# A minibinder on the helical edge of a Nostoc repeat protein

The surface covered by the binder lay near the amino terminus of a tetratricopeptide repeat protein from Nostoc sp. It was a helical face with acidic side chains at one end, tyrosines and a lysine in the middle, and aliphatic residues at the other end.

Target sequence: MQQEFDDEIAYYEKAINIYSSLNNPHQAGNSYNNLGNVYQAKQDFQNAAECYQVAYEIYSNFQDWSNASQTLGKWGRVLEAQENYAQALPIFIRGLAIGLQHYQDSIGYYINALARMLQQVGERQFQVIWREATGEECAGEVHEAIWAARDELG

Starting minibinder, 94 residues: MSPWARFRRIIRKLRRAFRSGDGLLEEIEDRMEDLEDLLDDIRNGDDPLPEDSPLFQMVQDTLQILREFRDIMENGGDERVYREYRDFFDDLFD

Predicted complex (target, then binder):
């Protein structure tokens, strides 16, 4: 188990190096995402988050919104696992924005994630963090969807 | 033999082939076939692995890396490219 994680980490570190050396940054992004998955399985959430952040930045630079959204979701879930709701919430807001603009299939996922954040931090703190991230309060159809999803959590 | 052990064996053969250089492109084709067979087994076999599992992803990534190497070398690749790929396999899974 531990040796397999070490082997997997070594593999992806070498993959990152070869793709960087060959000026293939998008494939390096894929390798960072996969390295993040290994760290997540190892429950090394700090290293997982760092890997997912790098992968997201690469995917965003390539406007690869499908992979950006998927990686952003993983990054948010790692922060949530650390109970770092103040940092997870803006990540999930970003994911919802990508879903609404570019990758509709992910909207449900991010509504549910934001509902979990709402349940954890409460309505007042949720709106404080939302306002800091977006410049305005969560309102309208997005608000209705998130609050409804929170009510379904029971 | 476990899928993990099969993968490690393929990597060791590739490492030896890159260190030798003799018949490298032919060896790579044979190892790509081995990797394709392994991928099929872990995707469609009796005990499939999820597509997001590390082994599944590493097999796919290695196939892509070898395809890129073959394409580069067939289109006038040089010693630097060869060395970068040799270093990828060197000491991997030691």

All structures were predicted, and every change in binding came from a computational assessment of those interfaces, not from measurement. Each trial altered the best design so far, called the reference.

## The central face and its borders

The first trial changed binder Asp61 to Leu, Glu68 to Ser and Phe88 to Trp. Asp61 had rested on target Tyr11, Glu68 had grazed target Tyr19 and Asn24, and Phe88 had nestled among target Tyr11, Lys14, Ala15 and Ile18. Predicted affinity was far lower, and the binder could not be placed reliably. The larger indole may have crowded its site, although the other substitutions could have contributed.

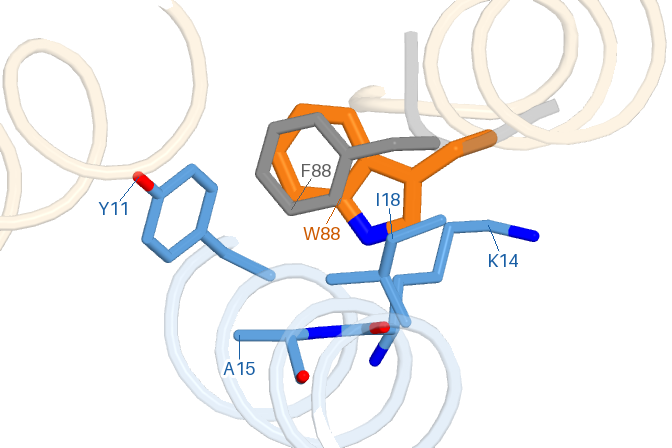
Binder Phe88 to Trp beside target Tyr11, Lys14, Ala15 and Ile18, with the old side chain gray, the new one orange and target residues blue. Throughout, dashed lines are the polar contacts of just the one model drawn; the description keeps to bonds found in a majority of the models.

In the second trial, binder Phe88 to Gln accompanied Gln57 to Met, at a position that had only brushed target Tyr12 and Asn34. The variant was predicted to bind much more weakly. No dependable arrangement emerged, perhaps because a flexible polar amide could not replace a phenyl ring against nonpolar surfaces.

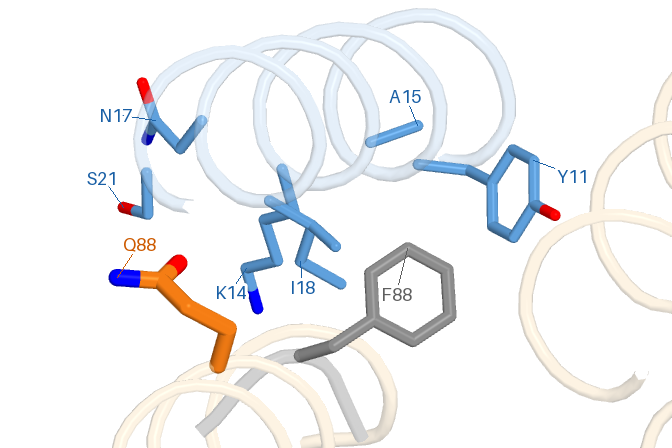
Binder Phe88 to Gln near target Tyr11, Lys14, Ala15 and Ile18.

Next came binder Thr62 to Val, Glu84 to Leu and Tyr85 to Arg. Thr62 had hydrogen-bonded to target Tyr11 and Glu84 to target Ser21, while Tyr85 had covered target Ile18 and Leu22. This combination scored far below the reference, and its placement was uncertain. Removing hydrogen-bonding groups and bringing a charge to an aliphatic patch were both plausible causes.

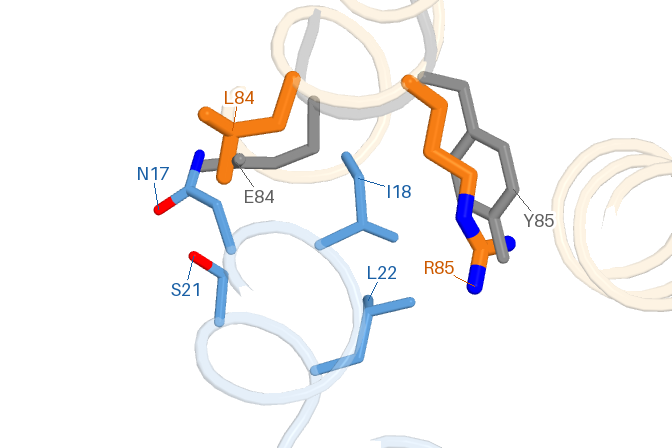
Binder Glu84 to Leu and Tyr85 to Arg near target Ile18, Ser21 and Leu22.

The fourth trial combined binder Phe7 to Ala, Gln57 to His and Met58 to Phe. Phe7 had skimmed target Tyr11, and Gln57 target Tyr12 and Asn34, whereas Met58 had lain against target Glu8, Tyr11 and Tyr12. The substitutions were predicted to destabilize the complex severely, leaving no trustworthy contacts to inspect. Possibly a rigid ring could not follow the contour that methionine had fitted.

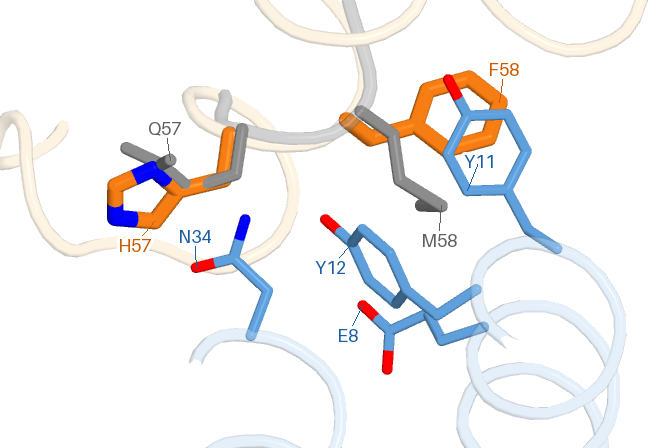
Binder Met58 to Phe and Gln57 to His with target Glu8, Tyr11, Tyr12 and Asn34.

Binder Ile65 to Thr and Phe88 to Tyr followed, altering a contact with target Tyr19 and the ring between target Tyr11 and Ile18. The result was expected to be a much weaker binder. Its position on the target was unresolved, but both substitutions brought hydroxyl groups to packing sites, where burial without a partner could be costly.

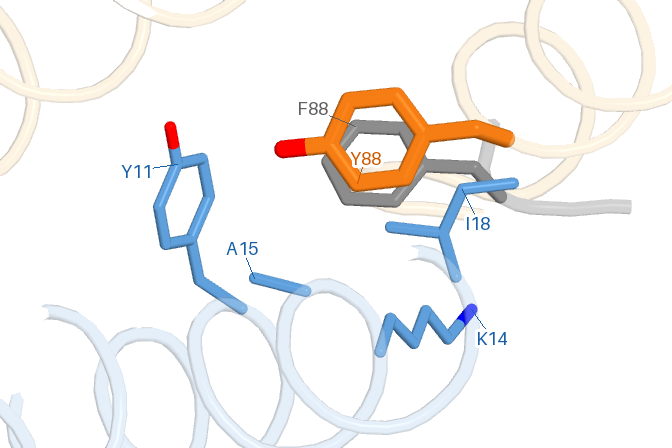
Binder Phe88 to Tyr among target Tyr11, Lys14, Ala15 and Ile18.

## The third helix and the target tyrosines

The sixth trial changed binder Pro54 to Ser and Asp61 to Glu, where the original residues had leaned on target Glu8 and Tyr11, respectively. Predicted affinity was essentially unchanged. Ser54 hydrogen-bonded to target Glu8, and Glu61 to target Tyr19 and Ser31. These bonds may only have repaid the cost of stripping water from the polar groups.

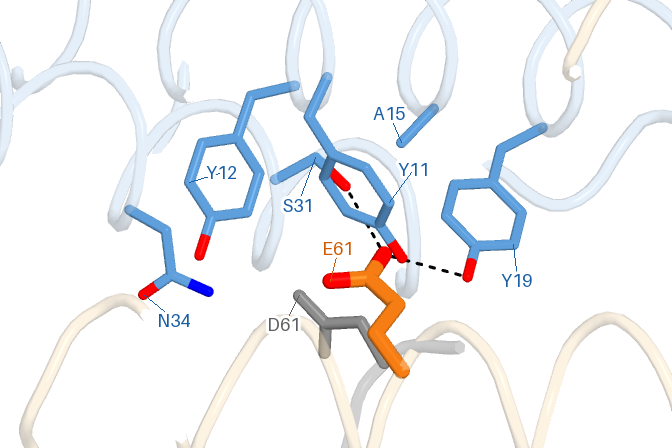
Binder Asp61 to Glu near target Tyr11, Tyr19 and Ser31.

Binder Asp61 to Ser was then paired with Glu68 to Gln, altering the contact with target Tyr11 and the glancing approach to target Tyr19 and Asn24. The pair scored about level with the reference. Ser61 hydrogen-bonded to target Tyr11, Gln68 stayed peripheral, and binder Trp4 lost its packing against target Asp7. Small gains and losses may have cancelled.

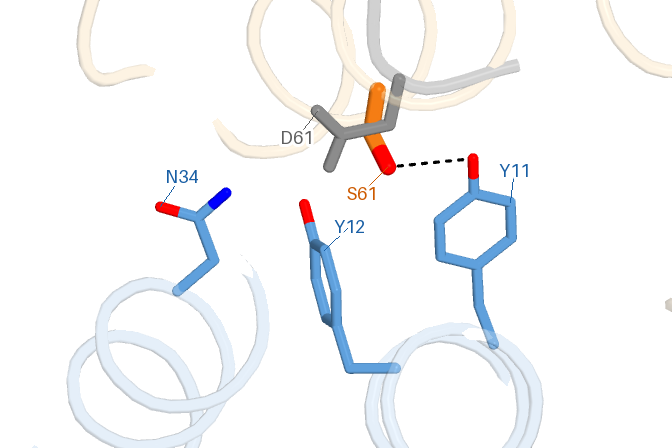
Binder Asp61 to Ser beside target Tyr11, Tyr12 and Asn34.

## The fourth helix and the tail

The eighth trial introduced binder Asp87 to Asn and Asp90 to Leu. Both aspartates had made backbone hydrogen bonds with target Lys14. The variant was predicted to bind about as tightly as the reference. Asn87 kept its bond while Leu90 made no lasting contact, suggesting that the latter link was dispensable.

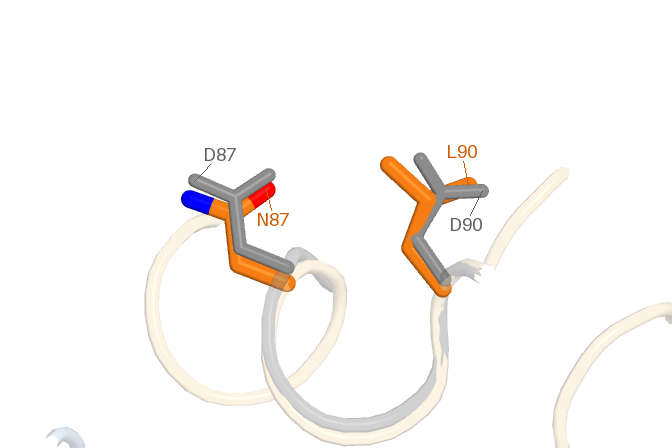
Binder Asp87 to Asn and Asp90 to Leu, with no target residue near enough to be drawn.

Binder Glu84 to Gln and Asp90 to Ala replaced hydrogen-bond partners of target Ser21 and Lys14, respectively. Predicted affinity again hardly moved. Ala90 preserved the backbone bond, which apparently needed no particular side chain. Gln84 lost the bond to target Ser21, and binder Leu92 slipped off target Lys14, so those contacts probably contributed little.

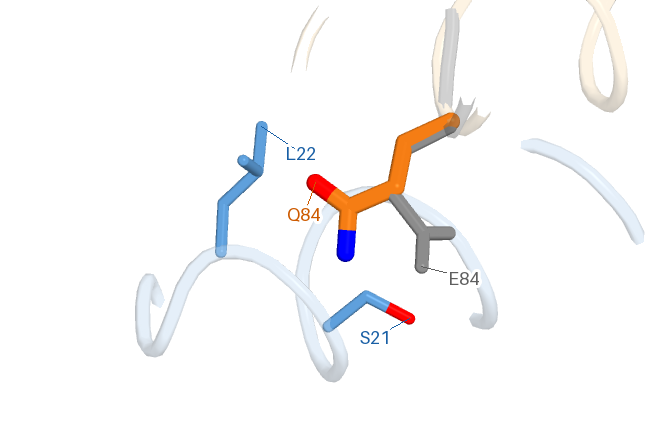
Binder Glu84 to Gln beside target Ser21 and Leu22.

The tenth trial changed binder Arg8 to Lys and Leu92 to Val. Arg8 had formed a salt bridge with target Asp7, and Leu92 had touched target Tyr11 and Lys14. Predicted affinity was lower. Both new residues retained those interactions, while target Lys14 lost its backbone bond with binder Asp87 and gained packing from binder Asp91. The contacts did not clearly explain the decline.

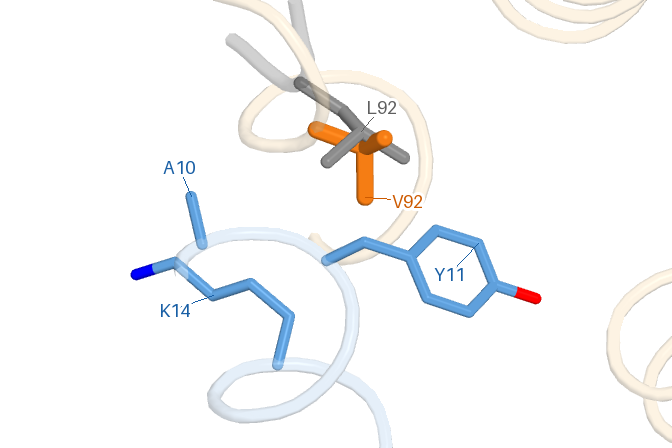
Binder Leu92 to Val with target Ala10, Tyr11 and Lys14.

## From the acidic end across the central face

The eleventh trial brought binder Arg8 to Tyr, Gln57 to Ile and Thr62 to Lys. Arg8 had paired with target Asp7, Gln57 had bordered target Tyr12 and Asn34, and Thr62 had bonded to target Tyr11. The design scored below the reference. It settled elsewhere, with Tyr8 around target Ile111 and Ala148, Ile57 against target Gln104, and Lys62 without a stable partner. Losing the salt bridge and the threonine may have disfavored the original site.

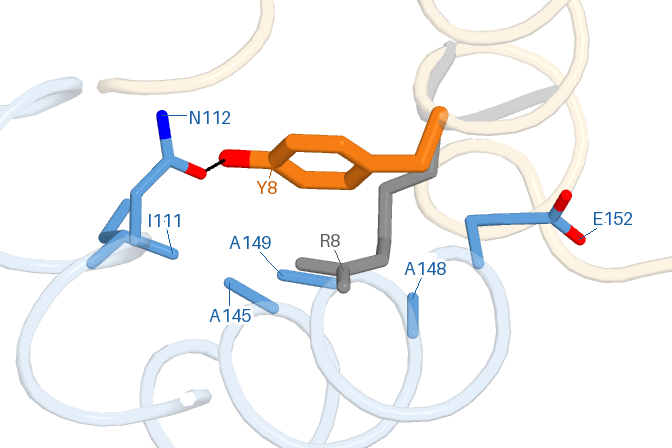
Binder Arg8 to Tyr near target Ile111, Asn112, Ala148, Ala149 and Glu152, with the old binder overlaid on the new pose.

Binder Arg8 to Tyr returned alongside Pro54 to Lys and Ile65 to Trp, at positions that had met target Asp7, Glu8 and Tyr19, respectively. This variant was predicted to bind far more weakly. Tyr8 exchanged the salt bridge for a hydrogen bond, Lys54 touched target Glu8 and Val38, and Trp65 spread over target Tyr11, Ala15 and Tyr19. Binder Asp61 lost contact with target Tyr11, so crowding may have compounded the lost charge pairing.

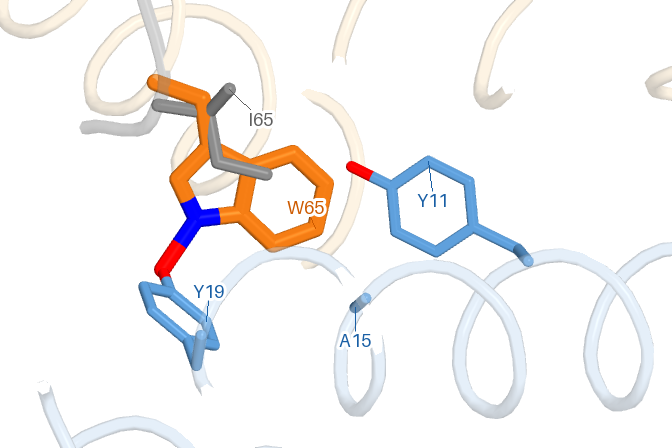
Binder Ile65 to Trp against target Tyr11, Ala15 and Tyr19.

With the starting design still the reference, the thirteenth trial changed binder Pro54 to Ser, Asp61 to Met and Thr62 to Gln. Pro54 had touched target Glu8, and the others target Tyr11. Predicted affinity was higher, and all three substitutions were carried forward. Ser54 hydrogen-bonded to target Glu8, Met61 stretched across target Tyr11, Tyr12, Asn30 and Ser31, and Gln62 added packing while preserving hydrogen bonds with target Tyr11. Broader, uncharged coverage of the tyrosines was a likely reason, though no substitution was tested alone.

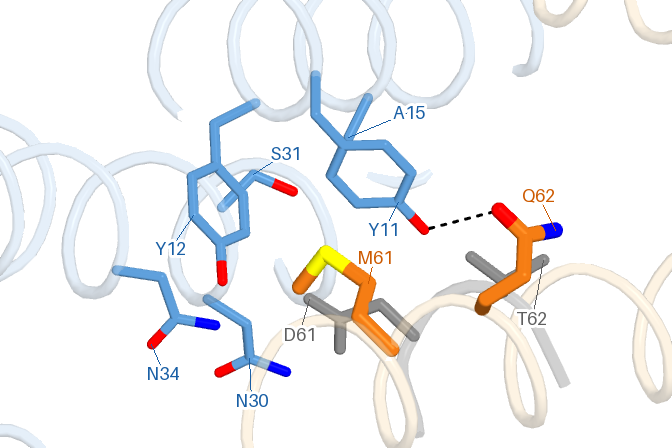
Binder Asp61 to Met and Thr62 to Gln near target Tyr11, Tyr12, Asn30 and Ser31.

The next substitutions were binder Trp4 to Met and Glu68 to Gln. In the new reference, Trp4 had lain on target Glu4 and Glu8, and Glu68 had both touched and hydrogen-bonded to target Tyr19. The pair was predicted to stabilize the complex and was retained. Met4 packed only against target Glu4, and Gln68 made just fleeting contacts. However, binder Ser54 switched its hydrogen bonding to target Tyr12, and binder Met61 reached target Tyr19, suggesting an indirect benefit as the third helix resettled.

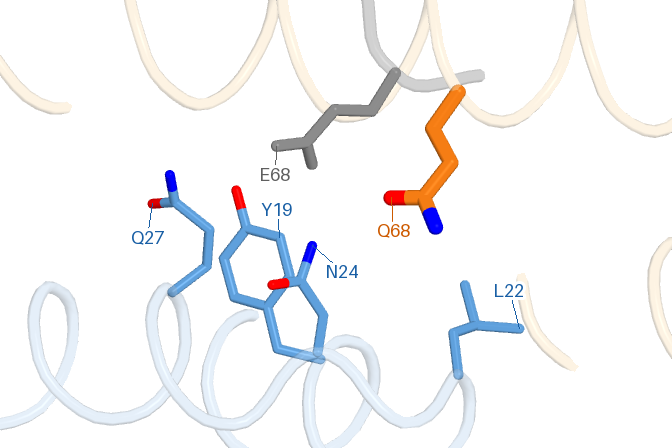
Binder Glu68 to Gln near target Tyr19, Leu22, Asn24 and Gln27.

The fifteenth trial changed binder Glu27 to Gly and Phe88 to His. Glu27 had made no persistent target contact, while Phe88 had still sat among target Tyr11, Lys14, Ala15 and Ile18. The variant was expected to be a weaker binder. His88 hydrogen-bonded to the backbone of target Lys14 but no longer packed against target Tyr11 or Ala15. The smaller, polar ring probably filled the site less well, although glycine might also have loosened the binder's second helix.

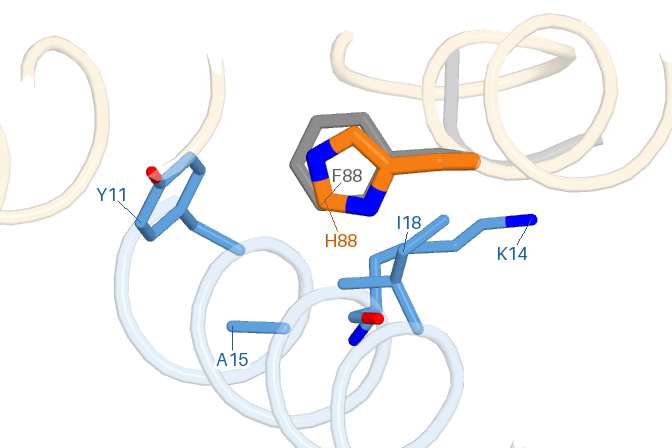
Binder Phe88 to His with target Tyr11, Lys14, Ala15 and Ile18.

## The interface as a whole

The best design came from the fourteenth trial and was predicted to bind more tightly than the start, through a confidently modelled interface. It carried Trp4 to Met, Pro54 to Ser, Asp61 to Met, Thr62 to Gln and Glu68 to Gln.

Final sequence: MSPMARFRRIIRKLRRAFRSGDGLLEEIEDRMEDLEDLLDDIRNGDDPLPEDSSLFQMVQMQLQILRQFRDIMENGGDERVYREYRDFFDDLFD

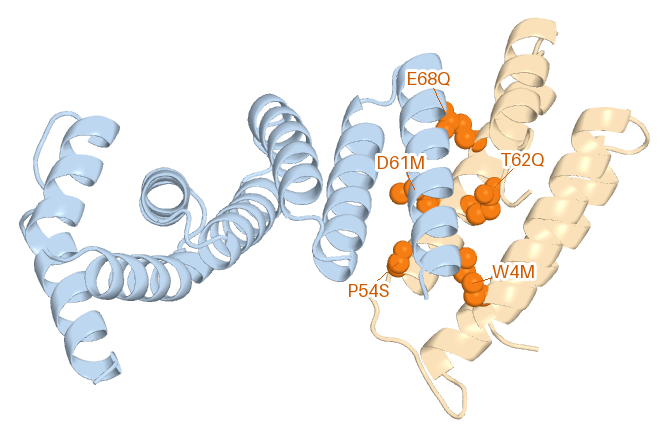
The final complex, with the target pale blue, the binder pale orange and side chains that differ from the start as orange spheres.

The predictions favored enclosing target Tyr11 and its neighbors with uncharged binder side chains: flexible methionines at 58 and 61, a glutamine at 62 able both to pack and to hydrogen-bond, and phenylalanine at 88. Every variant that replaced Phe88 scored lower, although each carried other substitutions. Around this center, the favored design kept binder Arg8 paired with target Asp7, Ile65 on target Tyr19, and Tyr85 over target Ile18 and Leu22, while binder Ser54 bonded to target Tyr12.

Binder positions 84, 87 and 90 appeared more tolerant, and extra hydrogen bonds did not reliably raise predicted affinity. The predictions disfavored combinations that put a larger or more polar residue at 88, an aromatic ring at 8, 58 or 65, valine or lysine at 62, or a positive charge at 85.